The binder covered a largely helical surface near the N-terminus of primosomal protein DnaI, where exposed nonpolar side chains lay among lysines and serines. The complexes described here were modeled, and every outcome is a prediction drawn from those models rather than a measurement.

Target sequence: MESIGDVIGKFVDMNKFNAMTDKVITRPEIEKFISDNKMTSDEVSKSYSKFYEYLKEKNKFDNNEKTALSGHEPFLIMNCGYADVVYRETEEVIKRRKKAEFVKRLNRNSIVRDMTIKKASFENFNAVTDEEKRALAFAKEVSEYYYTGGEGNTVVSGPAGTGKSHLAMSILKDCLKHTDLTVIFASWSEVLHLIKDSFDNKDSFYSTEYFMEVFRNTDLLVIDDIGSEKITEWSMSLLTEVLDARTKTIITTNLKSDEIRKKYHNRTYSRLFRGIGKKAFNFENIKDKRVSQLPF

Starting design, an 86-residue minibinder: DDDLDNLYIYTIPVDDDLPDRFFRVIAQLPPKARRNLSEIARAVIAAYERNKDRITRPLTLVIAADRDGDVAAKLIDGPPGGFTVR

The predicted pose of the binder on its target:
Amino acid sequence: MESIGDVIGKFVDMNKFNAMTDKVITRPEIEKFISDNKMTSDEVSKSYSKFYEYLKEKNKFDNNEKTALSGHEPFLIMNCGYADVVYRETEEVIKRRKKAEFVKRLNRNSIVRDMTIKKASFENFNAVTDEEKRALAFAKEVSEYYYTGGEGNTVVSGPAGTGKSHLAMSILKDCLKHTDLTVIFASWSEVLHLIKDSFDNKDSFYSTEYFMEVFRNTDLLVIDDIGSEKITEWSMSLLTEVLDARTKTIITTNLKSDEIRKKYHNRTYSRLFRGIGKKAFNFENIKDKRVSQLPF
Amino acid sequence: DDDLDNLYIYTIPVDDDLPDRFFRVIAQLPPKARRNLSEIARAVIAAYERNKDRITRPLTLVIAADRDGDVAAKLIDGPPGGFTVR
């Protein structure tokens, strides 16, 4: 009975086989690998296709051509007594992925009325007046306080359009540069709107339970524009419950502290200012940045 | 580089899937080499079917081809080289 080896012997010139495979194993990088790993001739023979793969993929990678796994560099290793090719992310790809993931998480999880807030950062806050410069400096100090492990709430108050929401988002983005904290920006009135809409829409994911779970588990939360909502026993109870579950929350409001005390229960007021310390800023007399200057 | 661009090297295990493995290798070759490897594949598959009950250890086939239509193969004792187990 003719063996598989006997059949191959009829069709194979071993000189041709060796001539073809020698083109692979005489390459300097392959010779070095064989020598460094003290590979036997049997181990080398079992590795021909992996040496071939490595050389083809490495050449593509070095010439910035499309490889089998984009953004990865091929390497040879010994695996269970034979050569294998592994692919490792380049440092540039790792850095790019981390940066994109930080911003994607914040954008995906944020609830905003004004989509331009998603673009807000310290770098694009146009601080012209001395008060705006103080506000920017305050917000940078708050960011550092949180990314170095500080707790307690922050309150930014002032008239609509003065940059409160911009700076609050900027703090979140700056914290993401330094830590792996989970962060969310949420317009309070929009959260309440989405919850109310969910009462009549069984397909909505924006239930009370959903928001409570999200806000309970977020490391640093902005609750934006407290005081713009219809204040009811229901909304106030919900706000108090959110604040009770948390250790660090940034609040923006158009209300002064005495207005907050008048409109909210004492318990809610106490929770808004929990651990406040020096983390309060009031935007007095800052021009509405959303309205261009009129000629008159 | 030109030498590597003219060369095709494959390693396949010798098992019951051998016809499909040869088909996949042949499909990747230039036309000149396809006919030559098809003849070898037919003979090897037939030899495998005649002998498979007597194959007691892993066997591996290394196939080399070039753009000129030259085809060569070598049978090796053991599983395919460089294969990551799970």

The binder's third helix lay across target I4, V7 and F11, while its strands covered F17, M20, Y48 and Y52. At the rim, binder D1, D5 and D70 formed salt bridges with target R27, K56 and K16. This design was the first reference, and any variant that improved on the reference took its place.

## Variant 1: positions 51 and 64

N51→Q + A64→E was predicted to be strongly deleterious. Binder N51, in the third helix, had touched target M1 and hydrogen-bonded to the backbone of E2, while A64, in the second strand, had rested against target M20. The variant could not be placed reliably, so its contacts were unknown. A charge beside methionine or an overlong amide could each have been responsible.

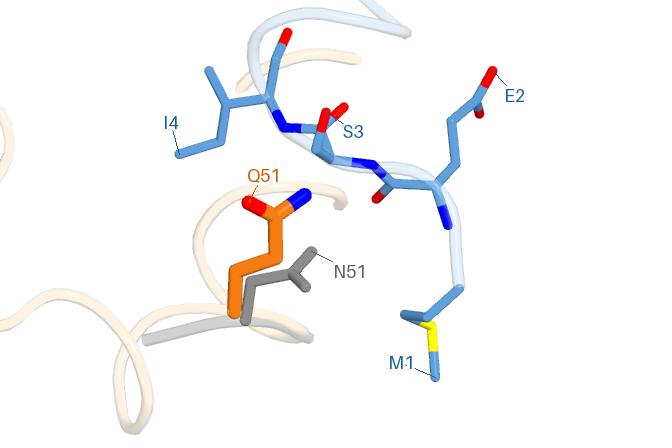
N51→Q overlaid on the earlier pose near target M1, E2, S3 and I4, with the old side chain gray, the new one orange and target residues blue. Only one of the repeated predictions is pictured each time, with dashes for its possible hydrogen bonds; the description keeps to bonds found in a majority of the models.

## Variant 2: position 13

With P13→A, predicted affinity increased, and the variant became the reference. Neither residue at this first-strand position made lasting contact with the target. Alanine restores a backbone NH and may have suited the strand better, but the contacts did not explain the gain.

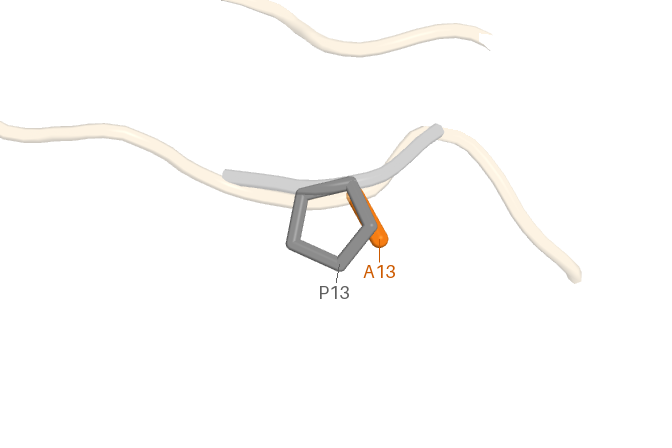
P13→A, with no target residue close enough to draw.

## Variant 3: positions 64 and 83

A64→P + F83→D scored above the reference and was carried forward. Proline kept the contacts that alanine had by then with target F17 and M20 and added T21, plausibly because its ring filled more of this mostly nonpolar patch. In the binder's last loop, F83 had leaned on target N79, whereas aspartate only grazed K50. Binder K74 and D77 lost hydrogen bonds to the target. Neither replacement could be credited alone.

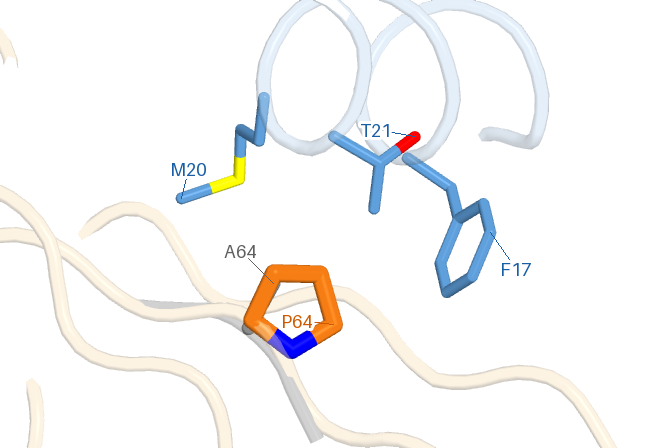
A64→P beside target F17, M20 and T21.

## Variant 4: positions 57, 70 and 73

R57→K + D70→N + A73→L was predicted to be beneficial, and all three were retained. Loop position 57 stayed clear of the target. N70 still touched target K16 but gave up the salt bridge and the contact with M20. In the third strand, leucine settled against target I8, which alanine had scarcely reached. Binder V71 gained a backbone hydrogen bond to K16, and K74 recovered its bond to S45. Together these gains may have outweighed an exposed ion pair.

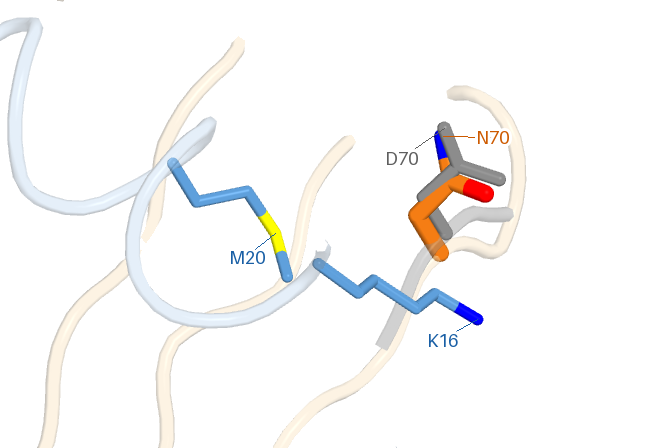
D70→N beside target K16 and M20.

## Variant 5: position 80

P80→G was predicted to be neutral, and the reference stood. The loop proline had no persistent partner, whereas glycine formed a backbone hydrogen bond with target Y82. Added flexibility may have offset that bond.

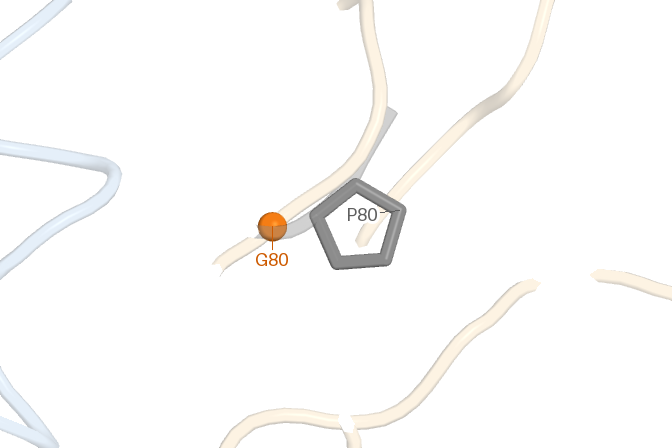
P80→G, with no target residue close enough to draw.

## Variant 6: positions 54 and 82

Predicted affinity decreased with R54→D + G82→P. Binder R54, in the third helix, had lain against target M1, and the shorter aspartate lost that contact. Loop residue 82 merely skimmed the target before and after. Binder L73 also left I8, and L75 shifted from I4 to I8, suggesting a disturbed fit along the target's first helix.

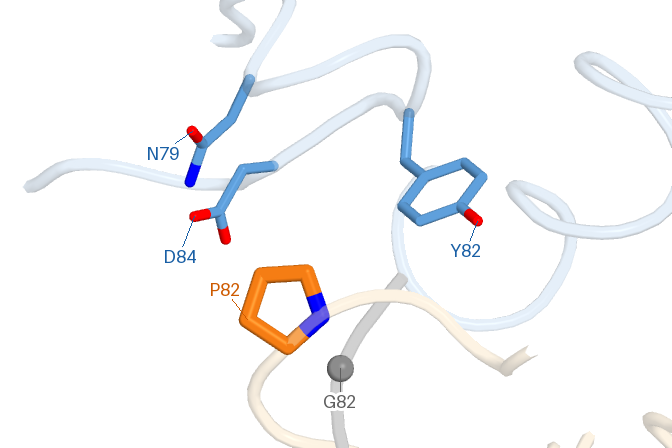
G82→P near target N79, Y82 and D84.

## Variant 7: positions 23, 54 and 82

F23→A + R54→D + G82→P scored far below the reference. Position 23, in the second helix, made no sustained target contact as either residue, and P82 made none either. Position 54 again lost target M1, and binder A47 and L75 both parted from I4. Removing the aromatic ring might have loosened the binder's fold, compounding the losses.

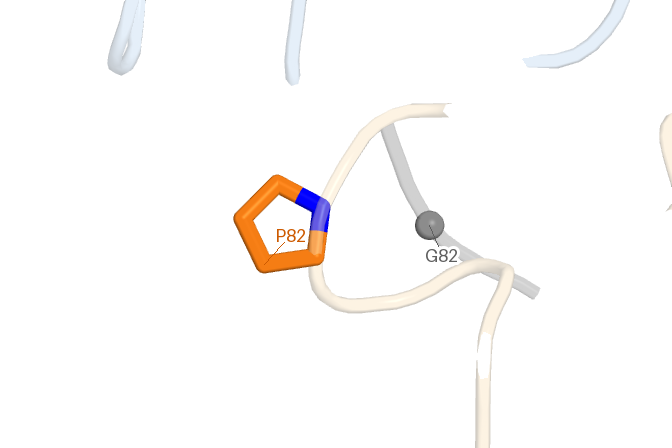
G82→P with the old binder overlaid on the new pose and no target residue close enough to draw.

## Variant 8: positions 54 and 80

R54→D + P80→G was expected to be a much weaker binder. G80 only brushed target K46 and Y82, and the M1 contact disappeared again, as did those of binder L7 with Y52 and L73 with I8. Since P80→G alone had been neutral, R54→D was the likely cause. Arginine's long aliphatic stem can lie along a methionine, while aspartate offers little nonpolar surface and favors helices less.

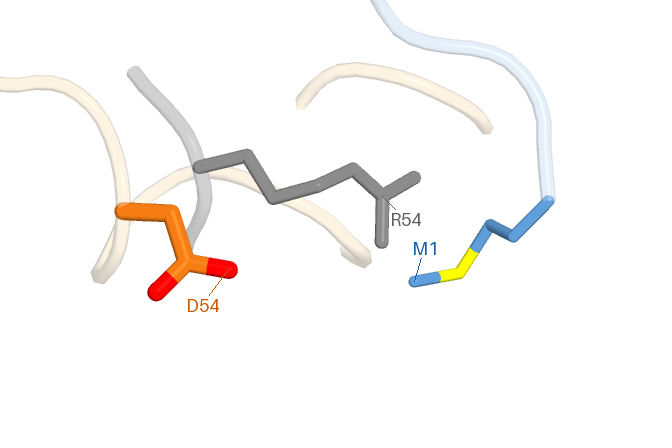
R54→D beside target M1.

## Variant 9: positions 55 and 64

I55→F + P64→S was predicted to be deleterious. Phenylalanine at loop position 55 made fuller contact with target I4 than isoleucine had. Serine, however, kept M20 while losing F17 and T21, and binder L7 and L73 slipped off Y52 and I8. A polar residue at 64 again accompanied a decline, consistent with a nonpolar preference, although the phenylalanine could have contributed.

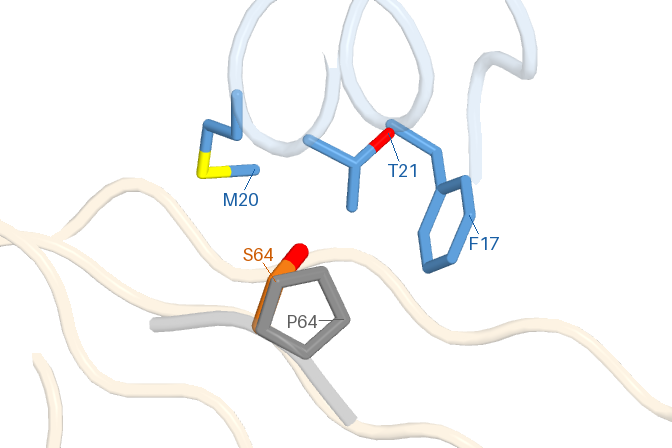
P64→S beside target F17, M20 and T21.

## Variant 10: positions 72, 73 and 83

A72→V + L73→F + D83→V scored below the reference. V72 touched target K16 and F17 as alanine had, and F73 reached F11 as well as I8. V83 exchanged a glancing contact with K50 for a backbone hydrogen bond to N79. Meanwhile binder A43 lost F11, V62 lost Y48 and P64 lost T21. The bulkier third strand may have propped neighboring residues away from the target.

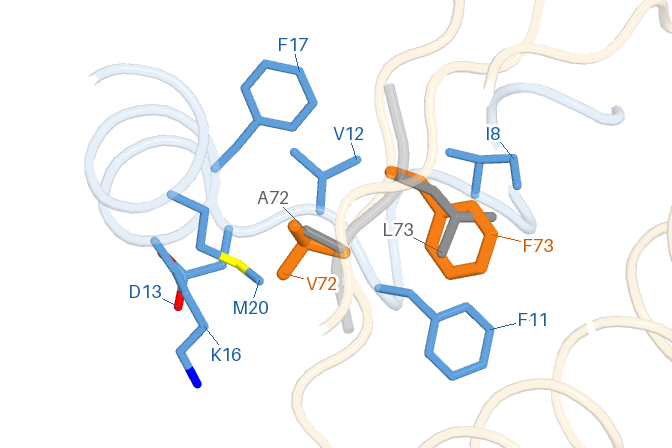
A72→V + L73→F among target residues including I8, F11, K16 and F17.

## Variant 11: position 23

F23→A alone left predicted affinity essentially unchanged and was not adopted. Neither side chain engaged the target. This replacement was therefore unlikely to explain the large decline in variant 7 by itself.

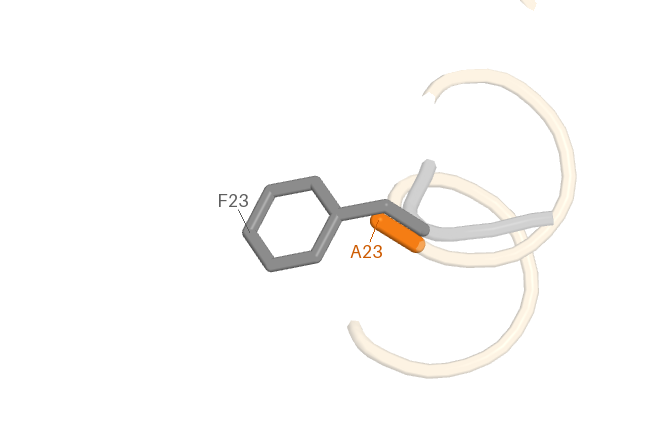
F23→A, with no target residue close enough to draw.

## Variant 12: positions 52 and 82

K52→R + G82→P scored level with the reference, which was kept. Position 52, in the third helix, remained off the interface, while binder P82 met target Y82 more fully than glycine had. Its tolerance here pointed further to R54→D as the liability in variants 6 and 7.

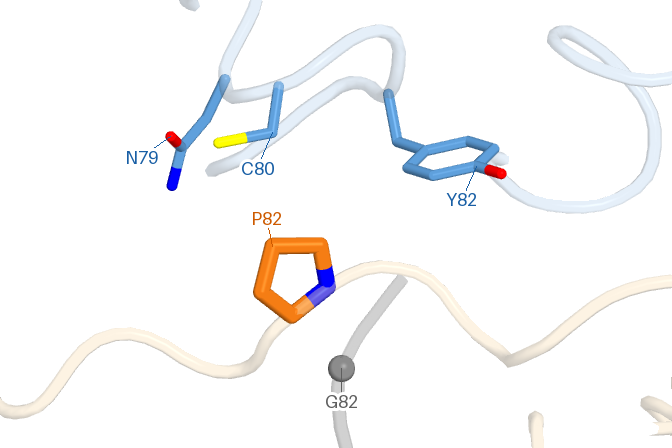
G82→P near target N79, C80 and Y82, with the old binder overlaid on the new pose.

## Variant 13: positions 1, 61 and 75

Predicted affinity fell sharply with D1→S + L61→E + L75→V. Binder D1 had paired with target R27, while strand residues L61 and L75 had lain near I8 and against I4, respectively. No dependable arrangement emerged for the variant. Losing a salt bridge, placing a charge near isoleucine and shortening a nonpolar side chain were all plausible costs.

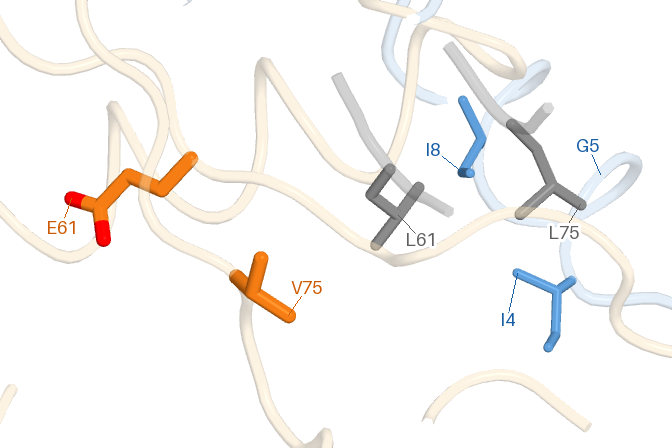
L61→E + L75→V overlaid on the earlier pose near target I4, G5 and I8.

## Variant 14: positions 73 and 79

L73→V + P79→D was expected to bind about as well as the reference and was set aside. Valine preserved the contact with target I8, suggesting that a smaller aliphatic residue sufficed. Loop residue 79 lost only a marginal contact with K46, and the aspartate found no steady partner.

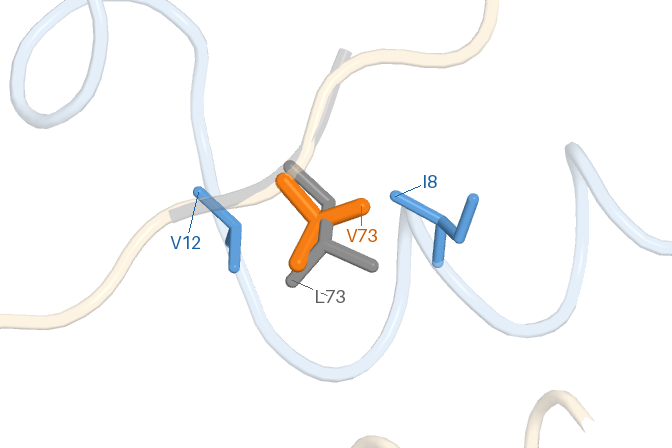
L73→V beside target I8 and V12.

## Variant 15: positions 47 and 48

A47→R + Y48→Q proved neutral in the prediction and was not kept. In the third helix, arginine retained target V7 but lost I4 and approached the like charge of K10. Glutamine touched I4 as tyrosine had. Binder L73 and L75 lost I8 and I4, but V14 reached both and V44 reached I8, perhaps compensating.

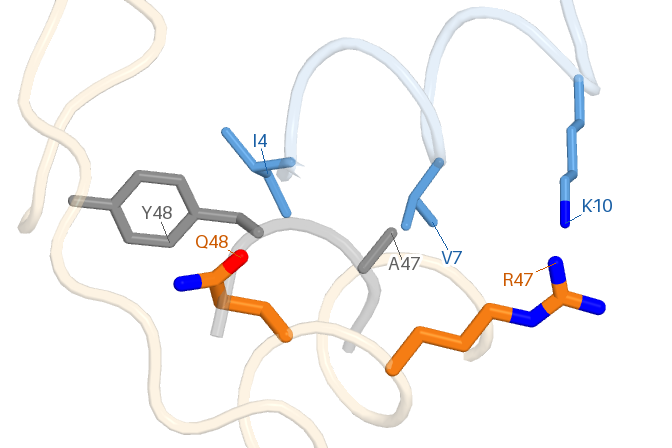
A47→R + Y48→Q near target I4, V7 and K10, with the old binder overlaid on the new pose.

## Variant 16: positions 60, 79 and 82

T60→N + P79→D + G82→P increased predicted affinity and became the reference. Position 60, in the second strand, stayed away from the target. Residue 79 traded a faint contact with K46 for one with Y82, which residue 82 still only grazed, and binder P80 came to rest against K46. The loop may have been better seated, but the other two replacements had appeared in neutral variants, so a contribution from N60 or from the combination remained possible.

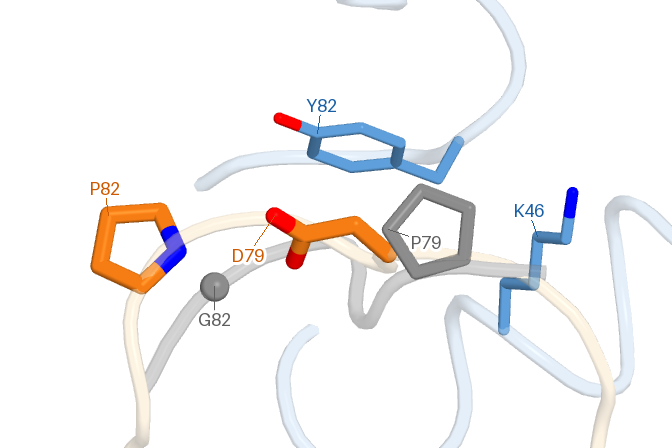
P79→D + G82→P near target K46 and Y82.

## What the predictions favored

Variant 16 was the best design overall and was expected to be a much stronger binder than the start. It carried P13→A + R57→K + T60→N + A64→P + D70→N + A73→L + P79→D + G82→P + F83→D.

Final design: DDDLDNLYIYTIAVDDDLPDRFFRVIAQLPPKARRNLSEIARAVIAAYERNKDRITKPLNLVIPADRDGNVALKLIDGDPGPDTVR

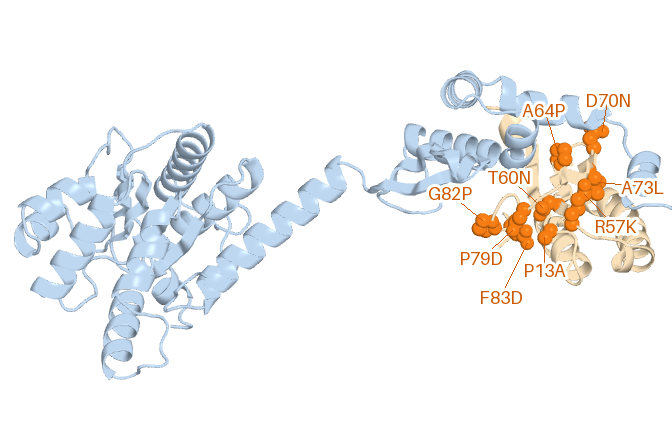
The final complex, with the target pale blue, the binder pale orange and the side chains that differ from the start shown as orange spheres.

The predictions favored close nonpolar coverage of the target's helices. Binder I40, A43, A47, Y48 and L75 covered target I4, V7 and F11, while L7, I9 and V62 covered Y48 and Y52. The better designs had compact, nonpolar proline at 64 against F17, M20 and T21, leucine or valine at 73 against I8, and long-chained arginine at 54 against M1.

Polar contacts completed the interface: binder D1 and D5 paired with target R27 and K56, T11 and K74 hydrogen-bonded to S49 and S45, and N51 to the backbone of E2. The salt bridge from position 70 appeared dispensable, and extra contacts in the last loop did not reliably help.

Aspartate at 54 was the clearest thing to avoid. Polar residues at 64, a charge at 61 and added bulk at 72 and 73 were also disfavored, though each was seen only alongside other replacements.